Designing a minibinder for a transcriptional regulator from Bacilli

An arginine on one of the target's strands stands out at this site, because three residues of the starting binder converge on it. Around it lie a valine-rich stretch of strand and loop, and a helix bearing further positive charges. The target is a transcriptional regulator from Bacilli, possibly just one domain of it, and the binder has 72 residues. Every structure and outcome here is computed, so even the plausible ones remain unmeasured.

The target sequence: MNETTLCPRLAKAMDLIGKRWTGLILYQLLDGSQRFNEIESALPVSGRLLSERLKELEKEGLVERKVYSEVPVRVEYSLTEKGRALEGAIRNIESWATNWL

The starting binder: PDYDKVIDKMADIQIDDELSEEEAMRRQARVAIRAGVSEEDFLAIAEDIGIISGEDAEEQAKEFARVYRRNQ

Predicted complex (target, then binder):
Amino acid sequence: MNETTLCPRLAKAMDLIGKRWTGLILYQLLDGSQRFNEIESALPVSGRLLSERLKELEKEGLVERKVYSEVPVRVEYSLTEKGRALEGAIRNIESWATNWL
Amino acid sequence: PDYDKVIDKMADIQIDDELSEEEAMRRQARVAIRAGVSEEDFLAIAEDIGIISGEDAEEQAKEFARVYRRNQ
């Protein structure tokens, strides 16, 4: 058995973070809970693709939807504890990009 | 109303490639109506989960409102 040639968890993480817009959506949410149109206006992503990515991030437990029973009802997206745990990695990628790209 | 359940169903309908835009809107309206979600809340949800978005958002909102009222 060769457990050290490829870590399945690292491969999964790279597949997830490597999807277009995923890293930038997570980066945007580092600033706090946001409504859909606030995220959409900050990124050059289509509404449909943003919706799909948010649904995937919810499924993976990185993002949670918050529903406020106001009139009218308000829905926001925020990082879960699991999603917030990626902050260091995201900021290191940002720093690397600033220095090398 | 159970807003999380309504939102889940509306989102699932939106990504169903088998549905036309008109049929998707009709099903989303019916989900909201059956759950007791008002027209105002239905439109707010649709905007806040990205069903209504982009440059055409105002026109989309009018169409969604029309569809909601037709299905009451």
């Amino acid at each position: 058995m060769n457990e050290t040639t490829l870590c399945p968890r690292l491969a999964k993480a790279m597949d997830l973070i490597g999807k277009r817009w995923t890293g930038l959506i997570l980066y945007q949410l580092l600033d706090g809970s946001q409504r859909f149109n606030e995220i959409e206006s900050a990124l050059p992503v289509s509404g449909r693709l943003l919706s799909e990515r948010l649904k995937e991030l919810e499924k993976e437990g990185l993002v949670e939807r918050k529903v406020y029973s106001e009139v009218p009802v308000r829905v926001e997206y925020s990082l879960t504890e699991k999603g917030r745990a990626l902050e260091g990695a995201i900021r290191n990628i940002e720093s690397w990009a600033t220095n090398w790209l | 109303p159970d807003y999380d359940k309504v939102i889940d169903k509306m989102a699932d309908i939106q990504i169903d490639d088998e549905l036309s835009e008109e049929e998707a809107m009709r099903r989303q309206a019916r989900v909201a109506i059956r759950a007791g979600v008002s027209e105002e809340d239905f439109l707010a949800i649709a905007e806040d989960i990205g069903i209504i978005s982009g440059e055409d958002a105002e026109e989309q909102a009018k169409e969604f409102a029309r569809v909601y009222r037709r299905n009451q």

That arginine is the target's R65, met by D4, I7 and D8 from the binder's first helix. The binder's third helix lies against target P72, V73 and V75. Each candidate is made from the best design so far, the incumbent, and compared with it. Changes always name binder residues.

Q: In the third helix, E47 grazes target F36, while D48 forms a salt bridge with target R35, hydrogen-bonds to the backbone of V75 and rests against it. Does a candidate with E47D and D48Y outperform the starting design?

A: No, it is predicted to underperform badly. Y48 lies against target R35, R74 and V75 without either polar bond, and D47 has no lasting contact. Binder D4 also loses its salt bridge, and I49 its hydrogen bond. An aromatic ring probably cannot replace the carboxylate, though both changes may contribute.

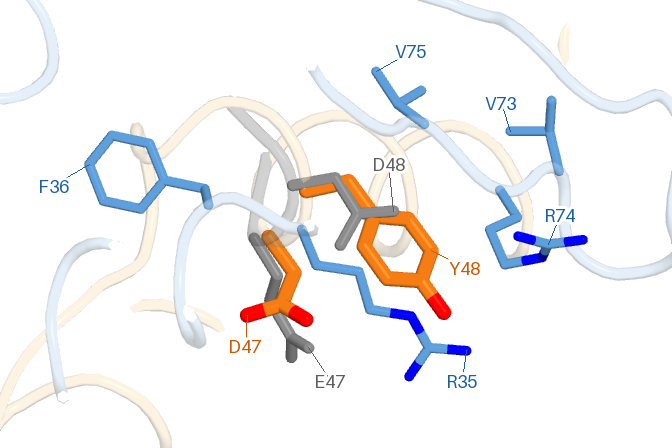
D48Y and E47D near target R35, F36 and V75, with old side chains gray, new ones orange and target residues blue. Throughout, dashed lines are the polar contacts of just the one model drawn; the text follows the consensus of the predictions, so the two can differ.

Q: On the same helix, D41 touches target V73 and hydrogen-bonds to its backbone, E47 brushes F36, and I49 makes a backbone hydrogen bond with target S51. What would you expect D41N, E47R and I49T to do?

A: They are predicted to strengthen binding, and this candidate becomes the incumbent. All three new residues keep the old contacts, which leaves the gain unexplained. Shedding two negative charges might matter, but no single change can take the credit.

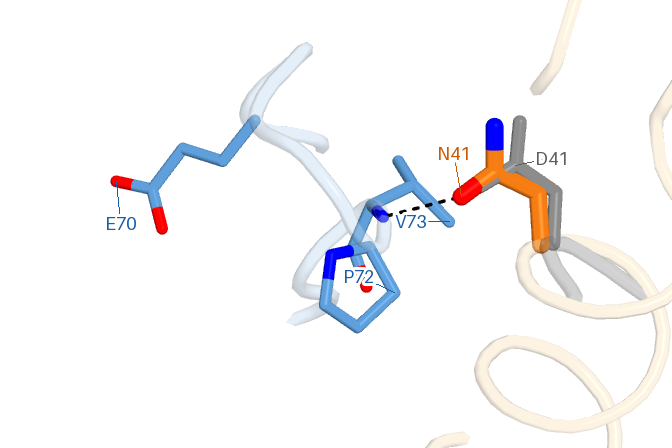
D41N beside target E70, P72 and V73.

Q: D4 holds target R65 by a salt bridge and a backbone hydrogen bond, D48 pairs with target R35, and loop residue G50 just reaches F36. Do D4N, D48I and G50K damage the interface?

A: Yes, predicted binding suffers greatly, and the binder cannot be placed reliably. Two acids that paired with arginines disappear together, which is a likely cause. Lysine may also strain a loop suited to flexible glycine.

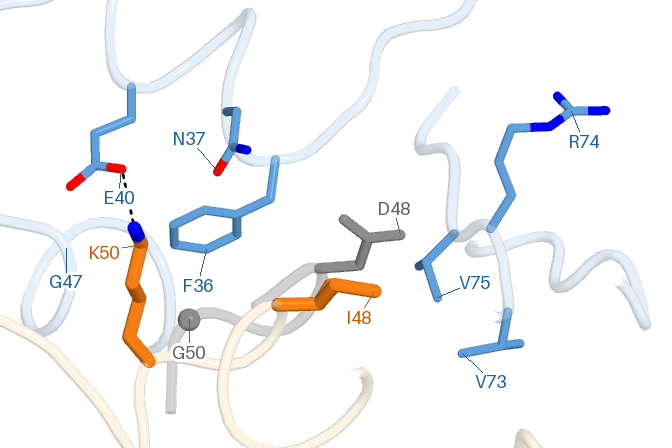
D48I and G50K near target F36, G47 and V75.

Q: Q14 in the first helix, D17 in the following loop and E21 in the second helix have no lasting target contact in the incumbent. If you try Q14F, D17P and E21D, what do you anticipate?

A: Essentially no change in predicted binding, so the incumbent stays. F14 settles against target R48 and S51, with a backbone hydrogen bond to R48, and binder I15 meets target K55. D21 only skims that arginine, and P17 stays clear. Extra contacts need not bring a net gain.

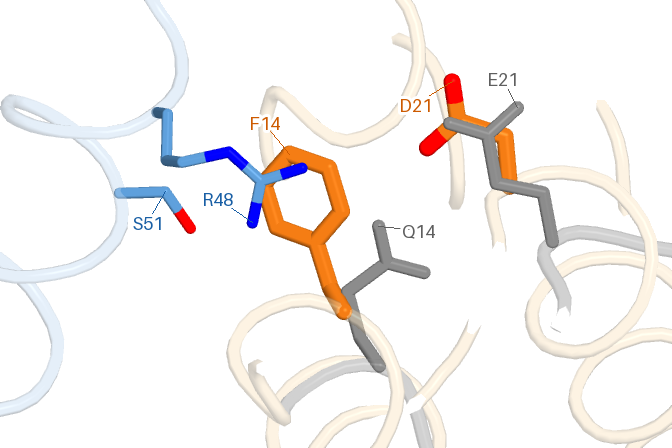
Q14F and E21D beside target R48 and S51.

Q: D4 and D48 still pair with target R65 and R35, and T49 bonds to target S51. Does a candidate with D4E, D48N and T49I beat the incumbent?

A: No, it is predicted to fall far short. E4 rests on target V67 and gives up both bonds to R65. N48 keeps the hydrogen bond to V75 but, being neutral, forms no salt bridge, while I49 retains the bond to S51. The two lost charge pairs are the likeliest explanation.

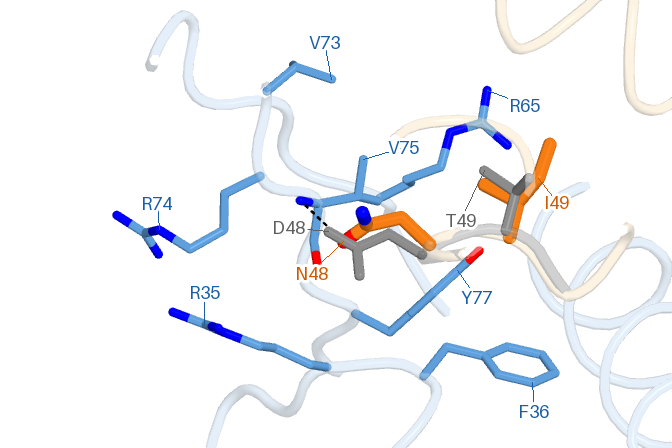
D48N and T49I with target R35, F36, V75 and Y77.

Q: Alongside the arginine-bound D4 and D48, third-helix I45 leans on target V73. What should D4Y, I45M and D48F do to binding?

A: They are predicted to weaken it sharply, leaving no dependable bound arrangement. Aromatic rings can stack on arginine, but here they probably make poor substitutes for compact negative charges. The effect of M45 cannot be separated out.

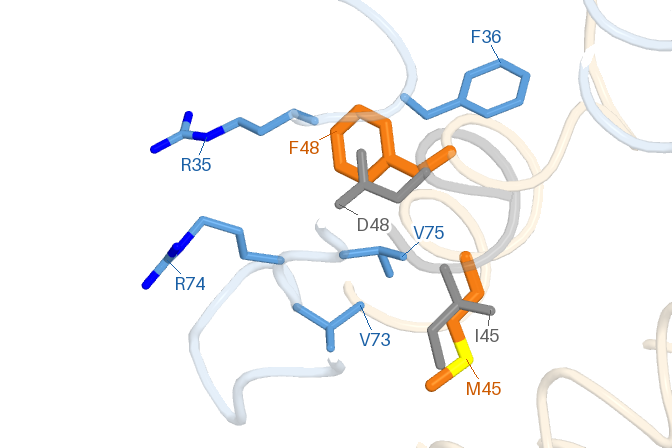
D48F and I45M near target R35, V73 and V75.

Q: Consider D4N, T49L and G50E, at positions that meet target R65, S51 and, faintly, F36. Is the interface harmed?

A: Yes, the predicted harm is severe, and the model finds no convincing placement. Binder D48 is untouched, so keeping it is not enough. Losing the charge at position 4 or the glycine at 50 could be responsible, as could the leucine.

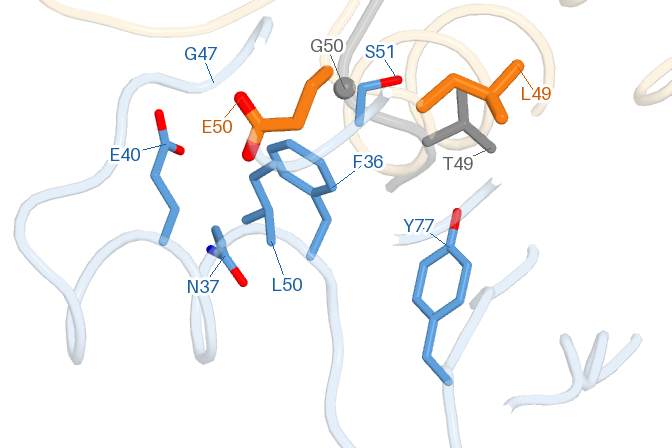
G50E and T49L, laid onto the earlier design's pose, near target F36, G47 and S51.

Q: Neither loop residue D17 nor fourth-helix K62 keeps steady contact with the target. What outcome do you foresee for D17P with K62R?

A: Predicted binding stays about level, and the incumbent remains. Neither new residue engages the target. The loop apparently accepts proline, and arginine preserves the lysine's charge.

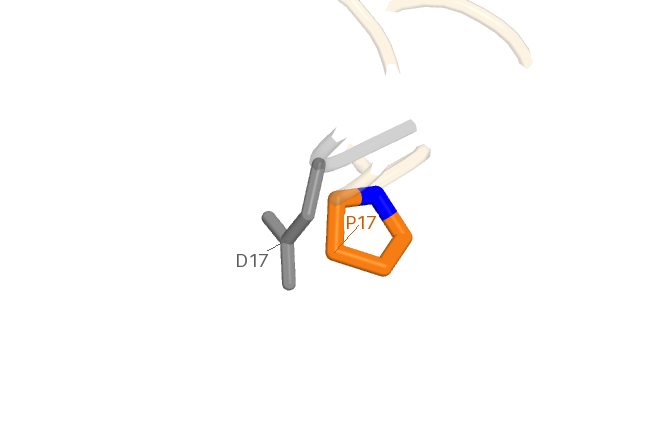
D17P, with no target residue close enough to be drawn.

Q: In the first helix, A11 scarcely reaches target K55, and Q14 has no regular partner. Does A11T with Q14F outdo the incumbent?

A: Yes, it is predicted to bind better and takes over. T11 lies against K55 and hydrogen-bonds to it, as a hydroxyl can and alanine's methyl cannot. F14 again covers target R48 and S51, with a backbone bond to R48. Binder I15 gains its own backbone bond to that arginine and contacts target E52 and K55. Since F14 brought no gain in different company, T11 or the pairing may be what helps, but neither is tested alone.

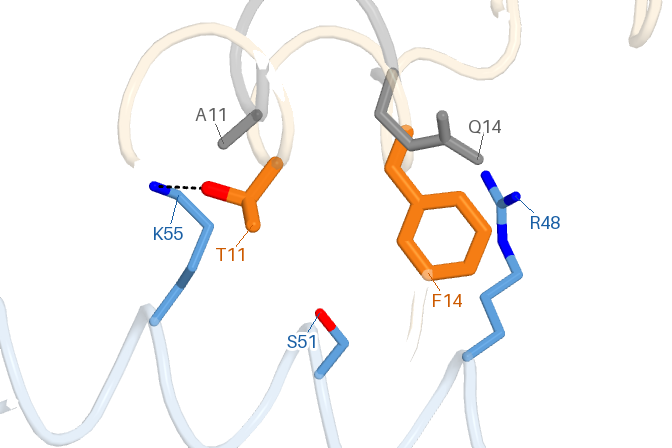
Q14F and A11T against target R48, S51 and K55.

Q: In this new incumbent, D17 forms a salt bridge with target R48, while second-helix E21 and R27 have no steady target contact. What would D17P, E21D and R27E do?

A: Probably nothing much, by the prediction, and they are not kept. None of the three new residues holds the target, and binder I15 loses its backbone bond to R48. The D17 salt bridge seems dispensable, perhaps because solvent competes for an exposed charge pair.

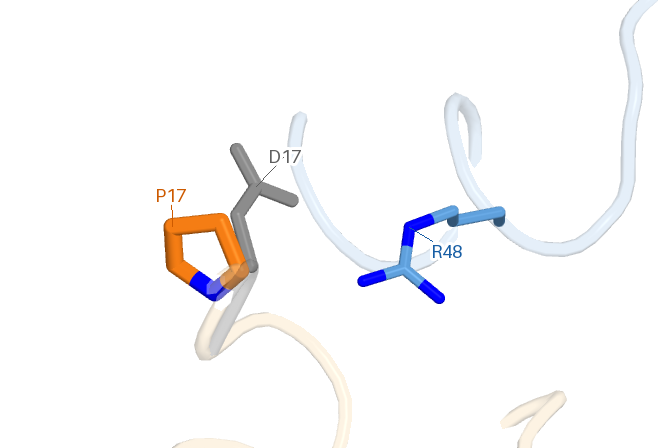
D17P beside target R48.

Q: T11 bonds to target K55, R47 grazes F36, and T49 bonds to S51. Does restoring the starting residues, with T11A, R47E and T49I, hurt the interface?

A: Yes, binding is predicted to suffer. A11 makes only glancing contact with K55, while E47 and I49 keep their predecessors' contacts. The missing hydroxyl at position 11 is the visible suspect, although this also undoes part of the earlier, unexplained gain.

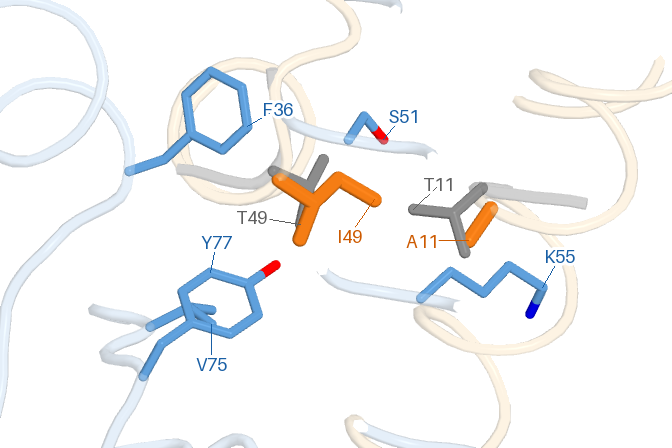
T49I and T11A with target F36, S51 and K55.

Q: D4 pairs with target R65, D17 with target R48, and third-helix E40 rests on target P72. What do you anticipate from D4P, D17A and E40D?

A: A decline in predicted binding. P4 keeps the backbone hydrogen bond but has no charge for R65. A17 and the shorter D40 hardly reach their partners, and binder T11 no longer nestles against K55. Because losing D17's charge was tolerated before, positions 4 and 40 are the likelier causes.

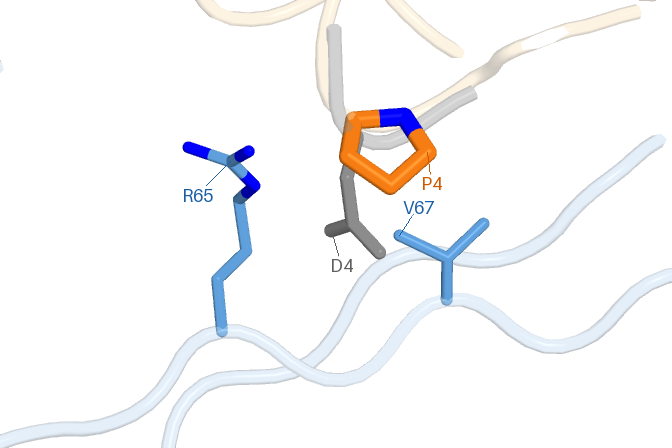
D4P beside target R65 and V67.

Q: D4 and first-helix D12 form salt bridges with target R65 and K55, and R47 skims F36. Does a candidate with D4E, D12S and R47W surpass the incumbent?

A: No, it is predicted to do far worse. This time E4 keeps both bonds to R65. S12 offers K55 only a hydrogen bond, W47 finds no stable partner, and binder T49 loses its bond to S51. The lost charge pair may matter, and the bulky tryptophan may unsettle the third helix.

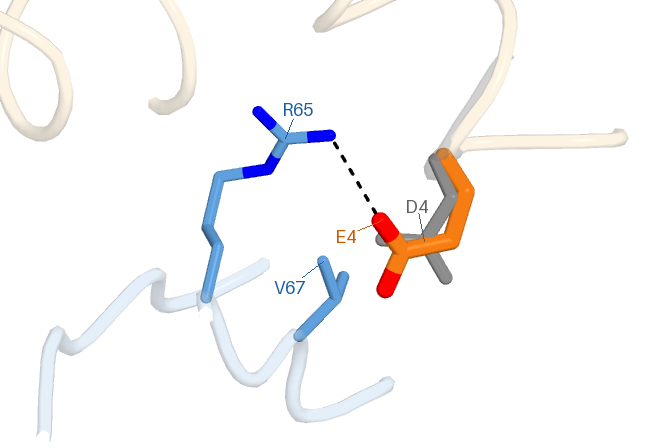
D4E beside target R65 and V67.

Q: Along the first helix, I7 lies against target R65, D8 forms a salt bridge with it, and T11 bonds to K55. How would I7Q, D8W and T11E affect binding?

A: They are predicted to weaken it greatly, and no trustworthy complex emerges. Glutamate could in principle pair with K55, but R65 loses both a nonpolar neighbour and an acidic partner, which plausibly outweighs any benefit.

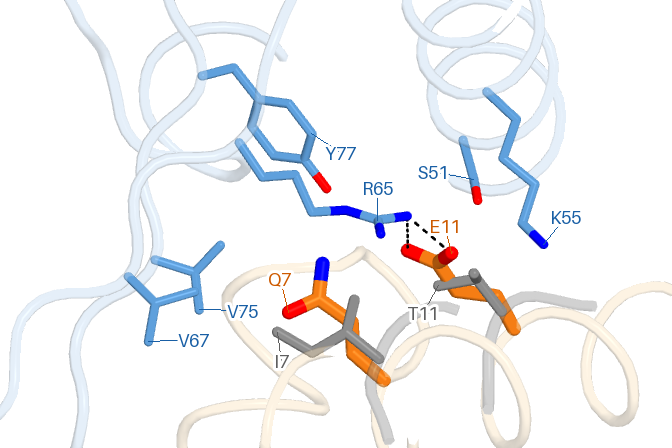
T11E and I7Q near target K55, R65 and V67.

Q: D4, D12 and D48 pair with target R65, K55 and R35, respectively. Do D4N, D12N and D48P compromise the interface?

A: Yes, and heavily, according to the prediction. The asparagines still hydrogen-bond to R65 and K55, while P48 merely touches V75 and may distort its helix. Binder T11 and I15 also let go of K55. Neutral hydrogen bonds seem unable to make up for three lost salt bridges.

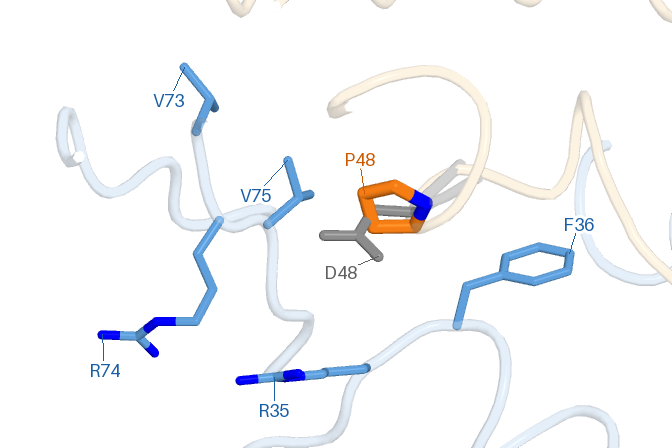
D48P near target R35, R74 and V75.

Q: T11 bonds to target K55, E21 has no lasting partner, and T49 bonds to target S51. What do you expect from T11A, E21S and T49S?

A: A steep predicted decline. A11 loses hold of K55, binder I15 leaves target E52, and S21 stays unengaged. S49 keeps the backbone bond. The result again points toward T11, though these contacts do not fully explain so large a drop.

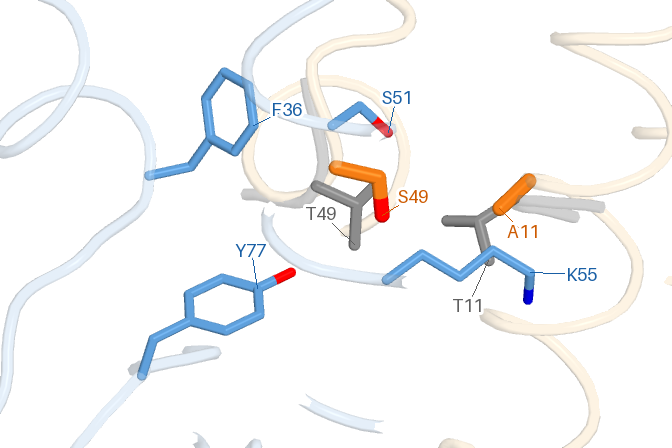
T49S and T11A with target F36, S51 and K55.

The best design overall carries A11T, Q14F, D41N, E47R and I49T. It is predicted to bind better than the start, with a confidently modelled interface.

Its sequence: PDYDKVIDKMTDIFIDDELSEEEAMRRQARVAIRAGVSEENFLAIARDTGIISGEDAEEQAKEFARVYRRNQ

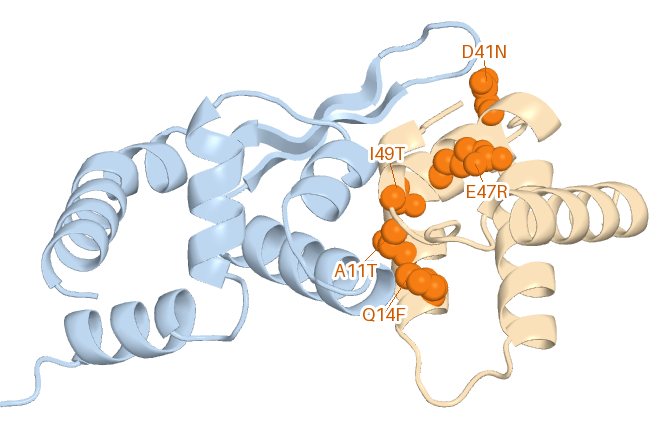
The final complex, with the target pale blue, the binder pale orange and side chains that differ from the start as orange spheres.

The predictions favor a binder that meets this target's positive charges with short acids: D4 and D8 for target R65, D12 for K55, and D48 for R35 and the V75 backbone. They also favor threonine at binder position 11 for K55, together with F14 and I15 against the helix bearing target R48. The best design covers target V67, P72 and V73 with Y3, E40, A44 and I45, and keeps N41 and T49 for hydrogen bonds to V73 and S51.

Position 17 appears tolerant. The changes to avoid are those that remove the acids at 4, 8, 12 or 48, return position 11 to alanine, or replace G50, and even glutamate at 4 appears only in losing candidates. Since every candidate combines changes, these predicted preferences are firmer as a pattern than for any one residue.